# Reading substitutions in an antibody against a DUF86 protein

The target is a DUF86 domain-containing protein from Streptosporangiaceae: MTPKSSTRRDELYLSDIVRSARSIATFLKGVEEDQWLRDEQLQSAVQWKIMNIGEAANGLSEAARARRPEIPWREIRGLRNILAHAYFSVDLGAVWRTSRIDVPVMERQALDLLWLINPEVAKQLETDGGSAGG

The starting binder is an antibody Fv: VH: EVKLLESGPGLVAPSESLSITCTISGFSSLINSESWIRQPPGKGLEWLGVIWSSGSTNFNSLFKSRLSITRDNSKSQVFLEMDSLQTDDTAMYYCAKSESLYFINYWGQGTSVTVSS VL: EIVMTQSPKFMSTSIGDRVNITCKATQNINNVLTWYQQKPGQSPQALIFLASKRDTGVPARFTGSGSGTDFTLTINNVKSEDLADYFCLQLGSLPYTFGSGTKLEIK

Structure prediction before any mutation:
Amino acid sequence: MTPKSSTRRDELYLSDIVRSARSIATFLKGVEEDQWLRDEQLQSAVQWKIMNIGEAANGLSEAARARRPEIPWREIRGLRNILAHAYFSVDLGAVWRTSRIDVPVMERQALDLLWLINPEVAKQLETDGGSAGG
Amino acid sequence: EVKLLESGPGLVAPSESLSITCTISGFSSLINSESWIRQPPGKGLEWLGVIWSSGSTNFNSLFKSRLSITRDNSKSQVFLEMDSLQTDDTAMYYCAKSESLYFINYWGQGTSVTVSS
Amino acid sequence: EIVMTQSPKFMSTSIGDRVNITCKATQNINNVLTWYQQKPGQSPQALIFLASKRDTGVPARFTGSGSGTDFTLTINNVKSEDLADYFCLQLGSLPYTFGSGTKLEIK
């Protein structure tokens, strides 16, 4: 029986979302927007991680996404294409807002869904890094 | 600077349809959405629905059967259509915009709609 | 659909006072809640997003707290310009829903 290879893939994709979101939080710790706008290396690192969140969301099975239909999955999945295609035209202020507003929510949403799919993996991921309290 | 301006009919007869246009300028973001919100006189705010940059929509369940939200990107306009209006649909109608998934931060000035015979 | 219960509906206070306005969600919305101020004759304007983060230009006397289902907007050292209606909006679960609102009057 094979339904589990898709379940294991979903666990990996959700873990990737959580880890990518945490990387962004780490990269931006103590960073103000004016510093962000001047730091091309940081900008590239954050954009890469946001694109990875979009990639991971695209990898999730429909079954996994259907367990949380209230989440705007189509918009999250679209992040990959927006960043990959429009890199030179992207508004760095918009990337900053996405990183500060949306990414922490996506982390919690992915972790909550992981708790539904595999509580042991979710528990391990929380002890490894923890999310913002809430 | 993001600006939103609603344009609507002002007065609508009962059982008729409402059409409101929101014209948007000055925005740039990774994820965009436009919401419609209304406020009956002296009352609170009601979220009606959203259209995402993808073209997907989500609606308040109480209004879902009567609402349509569409977008014309070439004109930077979003449209609210509402059918079968009754007097309790009298309200100020706002369009609002989010430059993220989880924070609606720009509002138009609103357009008043009165449903009266 | 998540119902947001906001209280009080009406509050009359004096300049310099501290006021608390609460919103309670029927389901966990994590921290995805925005507080709005609506001054008479104006559109709503954001004060606090993600439960506790002030929007640009919002005075420090406005603070937000809470997570999960229980949220509080605190206005410290109330000023005359704080006369407004206040609303919460949950964005944690579609469809999005507003609290019923709080009318704040200044004596």

The site is mostly helical, with hydrophobic residues such as Leu79, Ile101 and Val105 among charged ones such as Glu75, Asp102 and Arg108. Binder residues are labelled heavy or light, and numbering runs sequentially along each chain. All structures and binding changes here are computed, and none is confirmed by measurement.

## Heavy S53Y and heavy E99R

Are heavy S53Y and E99R likely to harm binding?

Prediction: Yes, severely.

In the starting design, heavy Ser53 in CDR-H2 grazes target Glu75, and heavy Glu99 in CDR-H3 forms a salt bridge with target Arg97. The candidate has no reliable pose. Crowding by tyrosine or repulsion between arginines could be responsible.

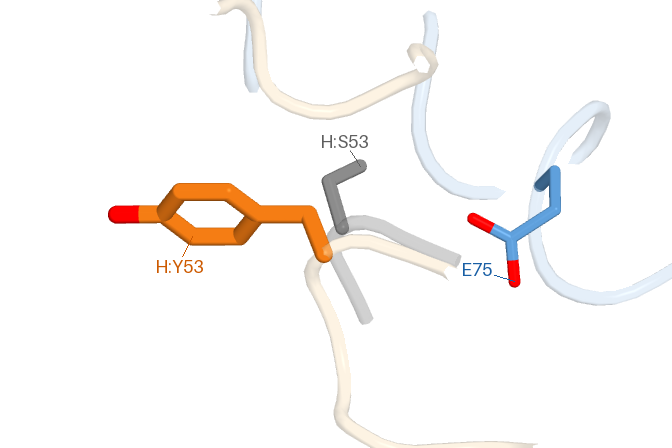
Heavy S53Y, overlaid on the earlier pose near Glu75, with the old side chain gray, the new one orange and target residues blue. Only one of the repeated predictions is pictured each time, with dashes for its possible hydrogen bonds; the text follows the consensus of the predictions, so the two can differ.

## Light V32I and light G92T

Say we engineer in light V32I and G92T. Gain, loss, or no real change in binding?

Prediction: No real change.

Light Ile32 in CDR-L1 rests against target Val105, as valine does, and light Thr92 in CDR-L3 only brushes target Glu70. Heavy Leu101 loses target Glu75, and heavy Tyr102 loses its backbone hydrogen bond to target Asp102. The starting design remains the running best.

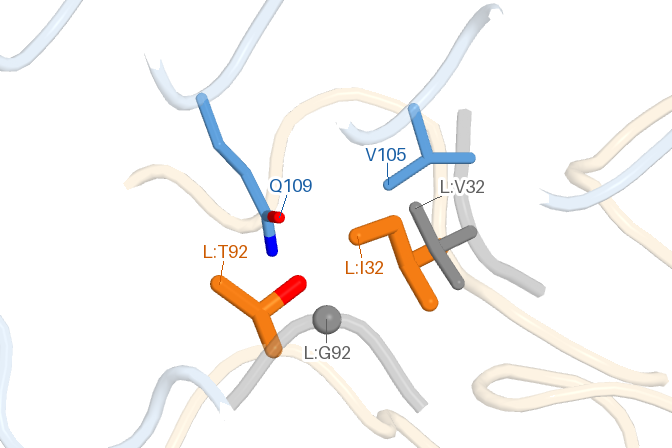
Light V32I and G92T, with target Val105 and Gln109.

## Heavy L101Y

What is the net effect of heavy L101Y on binding?

Prediction: A large net loss.

Heavy Leu101 in CDR-H3 nestles against target Pro72, Glu75 and Asp102, and makes a backbone hydrogen bond to Asp102. With tyrosine, no dependable pose emerges, suggesting that this space suits leucine better than a bulky, polar-tipped ring.

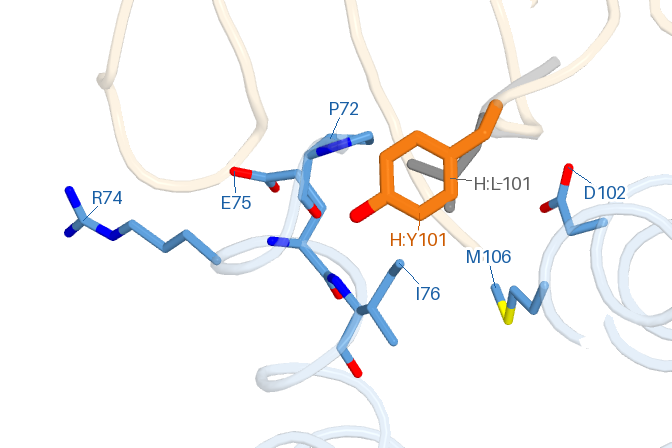
Heavy L101Y, overlaid on the earlier pose near target Pro72, Glu75, Asp102 and Met106.

## Heavy S53K

What does heavy S53K do to the strength of the complex?

Prediction: It weakens it greatly.

Lysine might seem a natural partner for target Glu75, which the serine just reaches, yet the candidate cannot be placed with confidence. Together with the tyrosine candidate, this suggests little room at heavy position 53.

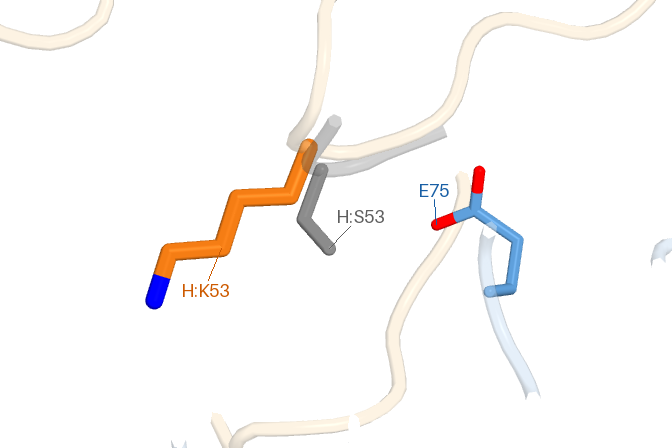
Heavy S53K, overlaid on the earlier pose near target Glu75.

## Heavy Y102A

Is heavy Y102A likely to harm binding?

Prediction: No, it is likely beneficial.

Heavy Tyr102 in CDR-H3 lies against target Asp102 and Val105, with hydrogen bonds to Asp102 and Gln109. Alanine gives up those bonds and makes only glancing contact. However, heavy Leu101 now reaches target Val105 and Met106, while leaving Glu75. Heavy Leu30 also loses target Leu83, and heavy Ser100 loses target Ile101.

Removing the ring may let the leucine settle into a more hydrophobic spot. This candidate becomes the running best.

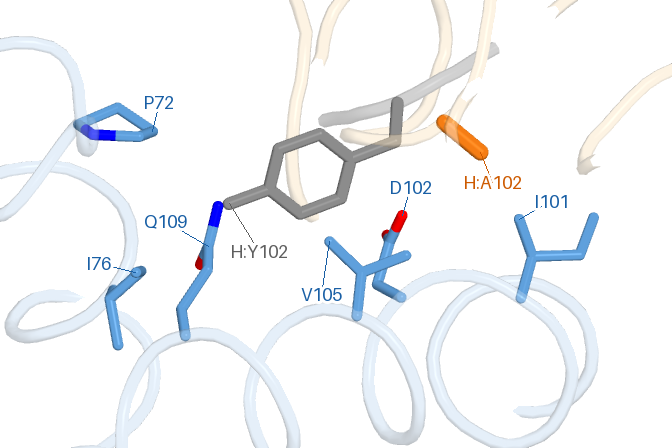
Heavy Y102A, with target Ile101, Asp102, Val105 and Gln109.

## Heavy A102I and light G92A

Suppose we introduce heavy A102I and light G92A. Does binding gain, lose or hold steady?

Prediction: A large loss.

Heavy Ile102 packs against target Val105, and light position 92 trades a faint contact with target Arg68 for one with Glu70. These contacts do not explain the loss, though the branched isoleucine may fit poorly. Neither substitution is kept.

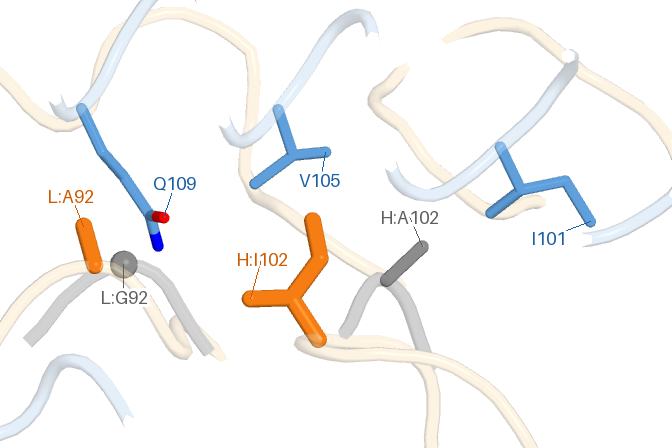
Heavy A102I and light G92A, with target Ile101, Val105 and Gln109.

## Light N30S and light G92Y

What is the net effect of altering the running best with light N30S and G92Y?

Prediction: A net loss in binding.

Light Asn30 in CDR-L1 leans on target Arg108 and hydrogen-bonds to Asp112. The shorter serine loses that bond and hardly reaches Arg108. Light Tyr92 merely skims target Arg68, Glu70 and Asp112. The missing bond is a plausible cause, but the paired substitutions leave this open.

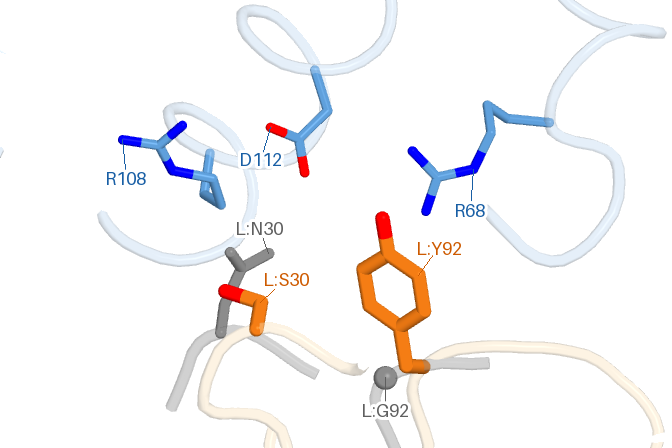
Light N30S and G92Y, with target Arg68, Arg108 and Asp112.

## Light N30D and light L50E

What do light N30D and L50E do to the strength of the complex?

Prediction: They weaken it greatly.

No trustworthy pose is found. Aspartate would put a negative charge beside target Asp112, in place of an amide that can donate a hydrogen bond. Glutamate would replace light Leu50 of CDR-L2, now resting on hydrophobic target Val105. Either mismatch could matter.

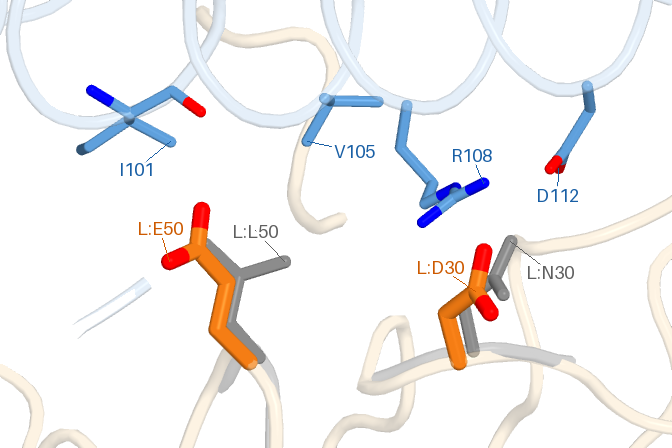
Light N30D and L50E, overlaid on the earlier pose near target Ile101, Val105, Arg108 and Asp112.

## Heavy S53N and heavy E99Q

Are heavy S53N and E99Q likely to harm binding?

Prediction: No, they are likely beneficial.

Heavy Asn53 grazes target Glu75 just as serine does. Heavy Glu99 has no salt bridge in the running best and only skirts target Arg97 and Asp102, as does glutamine. The contacts thus offer no explanation, although removing a negative charge near Asp102 could help. Both substitutions join the running best.

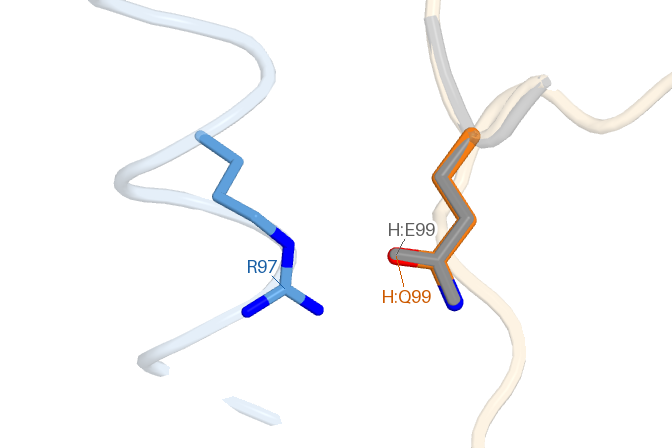
Heavy E99Q, with target Arg97.

## Heavy A102H

Say we engineer in heavy A102H. Gain, loss, or no real change in binding?

Prediction: A large loss.

Histidine hydrogen-bonds to target Asp102 and presses against Val105, but heavy Leu101 loses its hold on Val105. In CDR-H2, heavy Ser56 gains a hydrogen bond to target Glu75 while heavy Ser54 loses its backbone bond there. As with tyrosine, a ring seems to compete with the neighbouring leucine. Alanine stays.

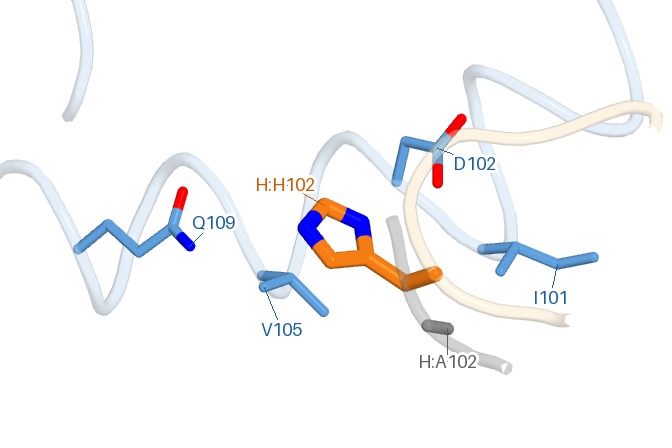
Heavy A102H, with target Ile101, Asp102, Val105 and Gln109.

## Heavy S54G and light L94I

What is the net effect of heavy S54G and light L94I on binding?

Prediction: A net gain.

Heavy Ser54 touches target Arg74 and bonds to Glu75. Glycine makes backbone hydrogen bonds to both. Heavy Gly55 adds another to Glu75, and heavy Ile31 in CDR-H1 gains contact with target Glu75 and Ile76. Light Ile94 in CDR-L3 meets target Glu70 as leucine does.

Glycine's flexibility may let CDR-H2 wrap more closely, though its effect is not isolated. Both substitutions are carried forward.

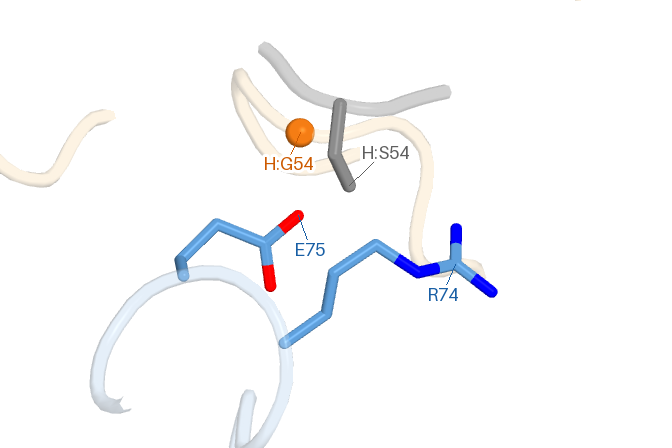
Heavy S54G, with target Arg74 and Glu75.

## Heavy L101E and light F49Y

What do heavy L101E and light F49Y do to the strength of the complex?

Prediction: They weaken it greatly.

The pose becomes uncertain. Glutamate would bring a charge among target Pro72, Val105 and Met106, next to acidic Asp102. Light Phe49, a framework residue lying against target Ile101, gains a hydroxyl. The glutamate is the likelier cause, but is not tested alone.

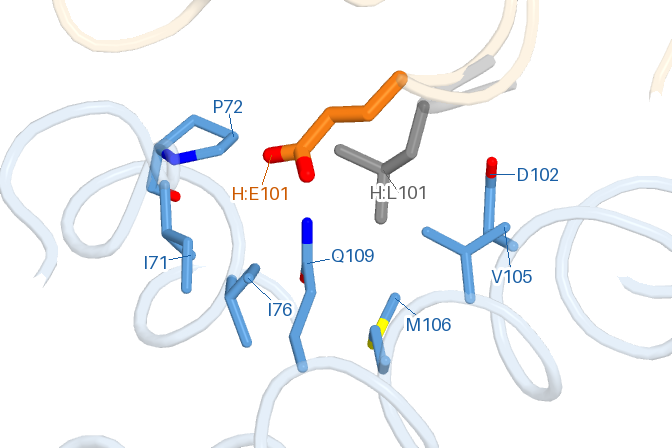
Heavy L101E, overlaid on the earlier pose near target Pro72, Asp102, Val105 and Met106.

## Heavy W52F and heavy G54S

Are heavy W52F and G54S likely to harm binding?

Prediction: Yes, they are likely harmful.

Heavy Phe52 keeps tryptophan's contacts with target Pro72 and Glu75. The restored serine bonds to Glu75, but the backbone bonds from heavy positions 54, 55 and 56 disappear, as does heavy Ile31's contact with target Ile76. This supports a role for glycine, although the smaller ring may contribute.

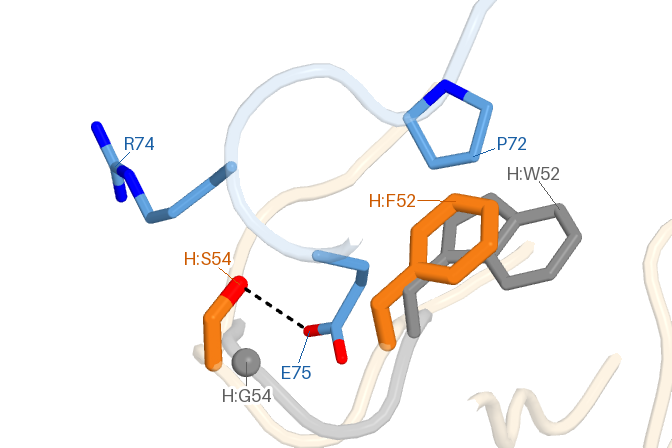
Heavy G54S and W52F, with target Pro72, Arg74 and Glu75.

## Heavy L101G and light G92D

Suppose we introduce heavy L101G and light G92D. Does binding gain, lose or hold steady?

Prediction: A large loss.

Heavy Gly101 keeps the backbone bond to target Asp102 but sheds all of leucine's packing, and the pose shifts. Light Asp92, like glycine, only brushes target Arg68. Losing the hydrophobic anchor is the likelier explanation.

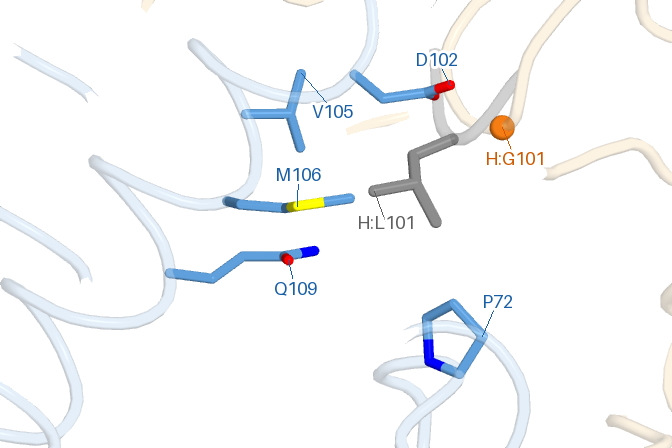
Heavy L101G, with target Pro72, Asp102, Val105 and Met106.

## What this target wants from a binder

The best design carries heavy S53N, S54G, E99Q and Y102A with light L94I. It has a confidently modelled interface and is predicted to bind far better than the start.

Its sequence is: VH: EVKLLESGPGLVAPSESLSITCTISGFSSLINSESWIRQPPGKGLEWLGVIWNGGSTNFNSLFKSRLSITRDNSKSQVFLEMDSLQTDDTAMYYCAKSQSLAFINYWGQGTSVTVSS VL: EIVMTQSPKFMSTSIGDRVNITCKATQNINNVLTWYQQKPGQSPQALIFLASKRDTGVPARFTGSGSGTDFTLTINNVKSEDLADYFCLQLGSIPYTFGSGTKLEIK

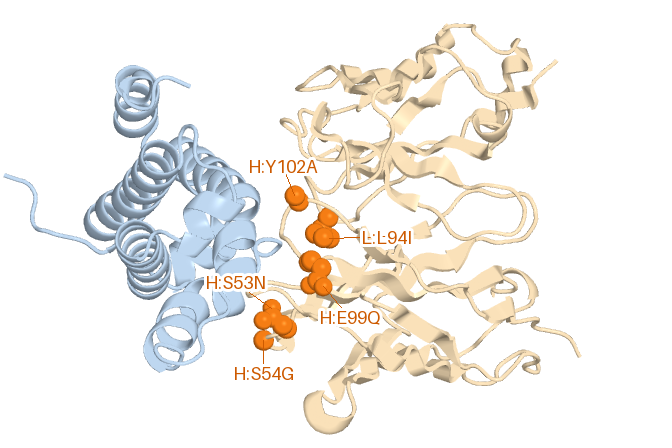
The final complex, with the target pale blue, the binder pale orange and side chains that differ from the start as orange spheres.

The predictions favor leucine at heavy 101, against target Pro72, Asp102, Val105 and Met106, with a small alanine beside it at heavy 102. In CDR-H2, they favor heavy Trp52 on target Pro72 and Glu75, and heavy Gly54 in a backbone that bonds to Arg74 and Glu75. Neutral amides at heavy 53 and 99 are favored as a pair, while light Asn30 suits target Arg108 and Asp112.

Hydrophobic contacts complete the modelled interface: heavy Leu30 on target Leu79, Ala94 and Val95, heavy Ile31 on Ile76 and Leu79, and light Phe49 on Ile101.

The predictions argue against large side chains at heavy 53 and 102, and against replacing heavy Leu101. Less certainly, they disfavor acidic residues at light 30 and 50. Extra hydrogen bonds appear to be a poor trade when they displace hydrophobic packing.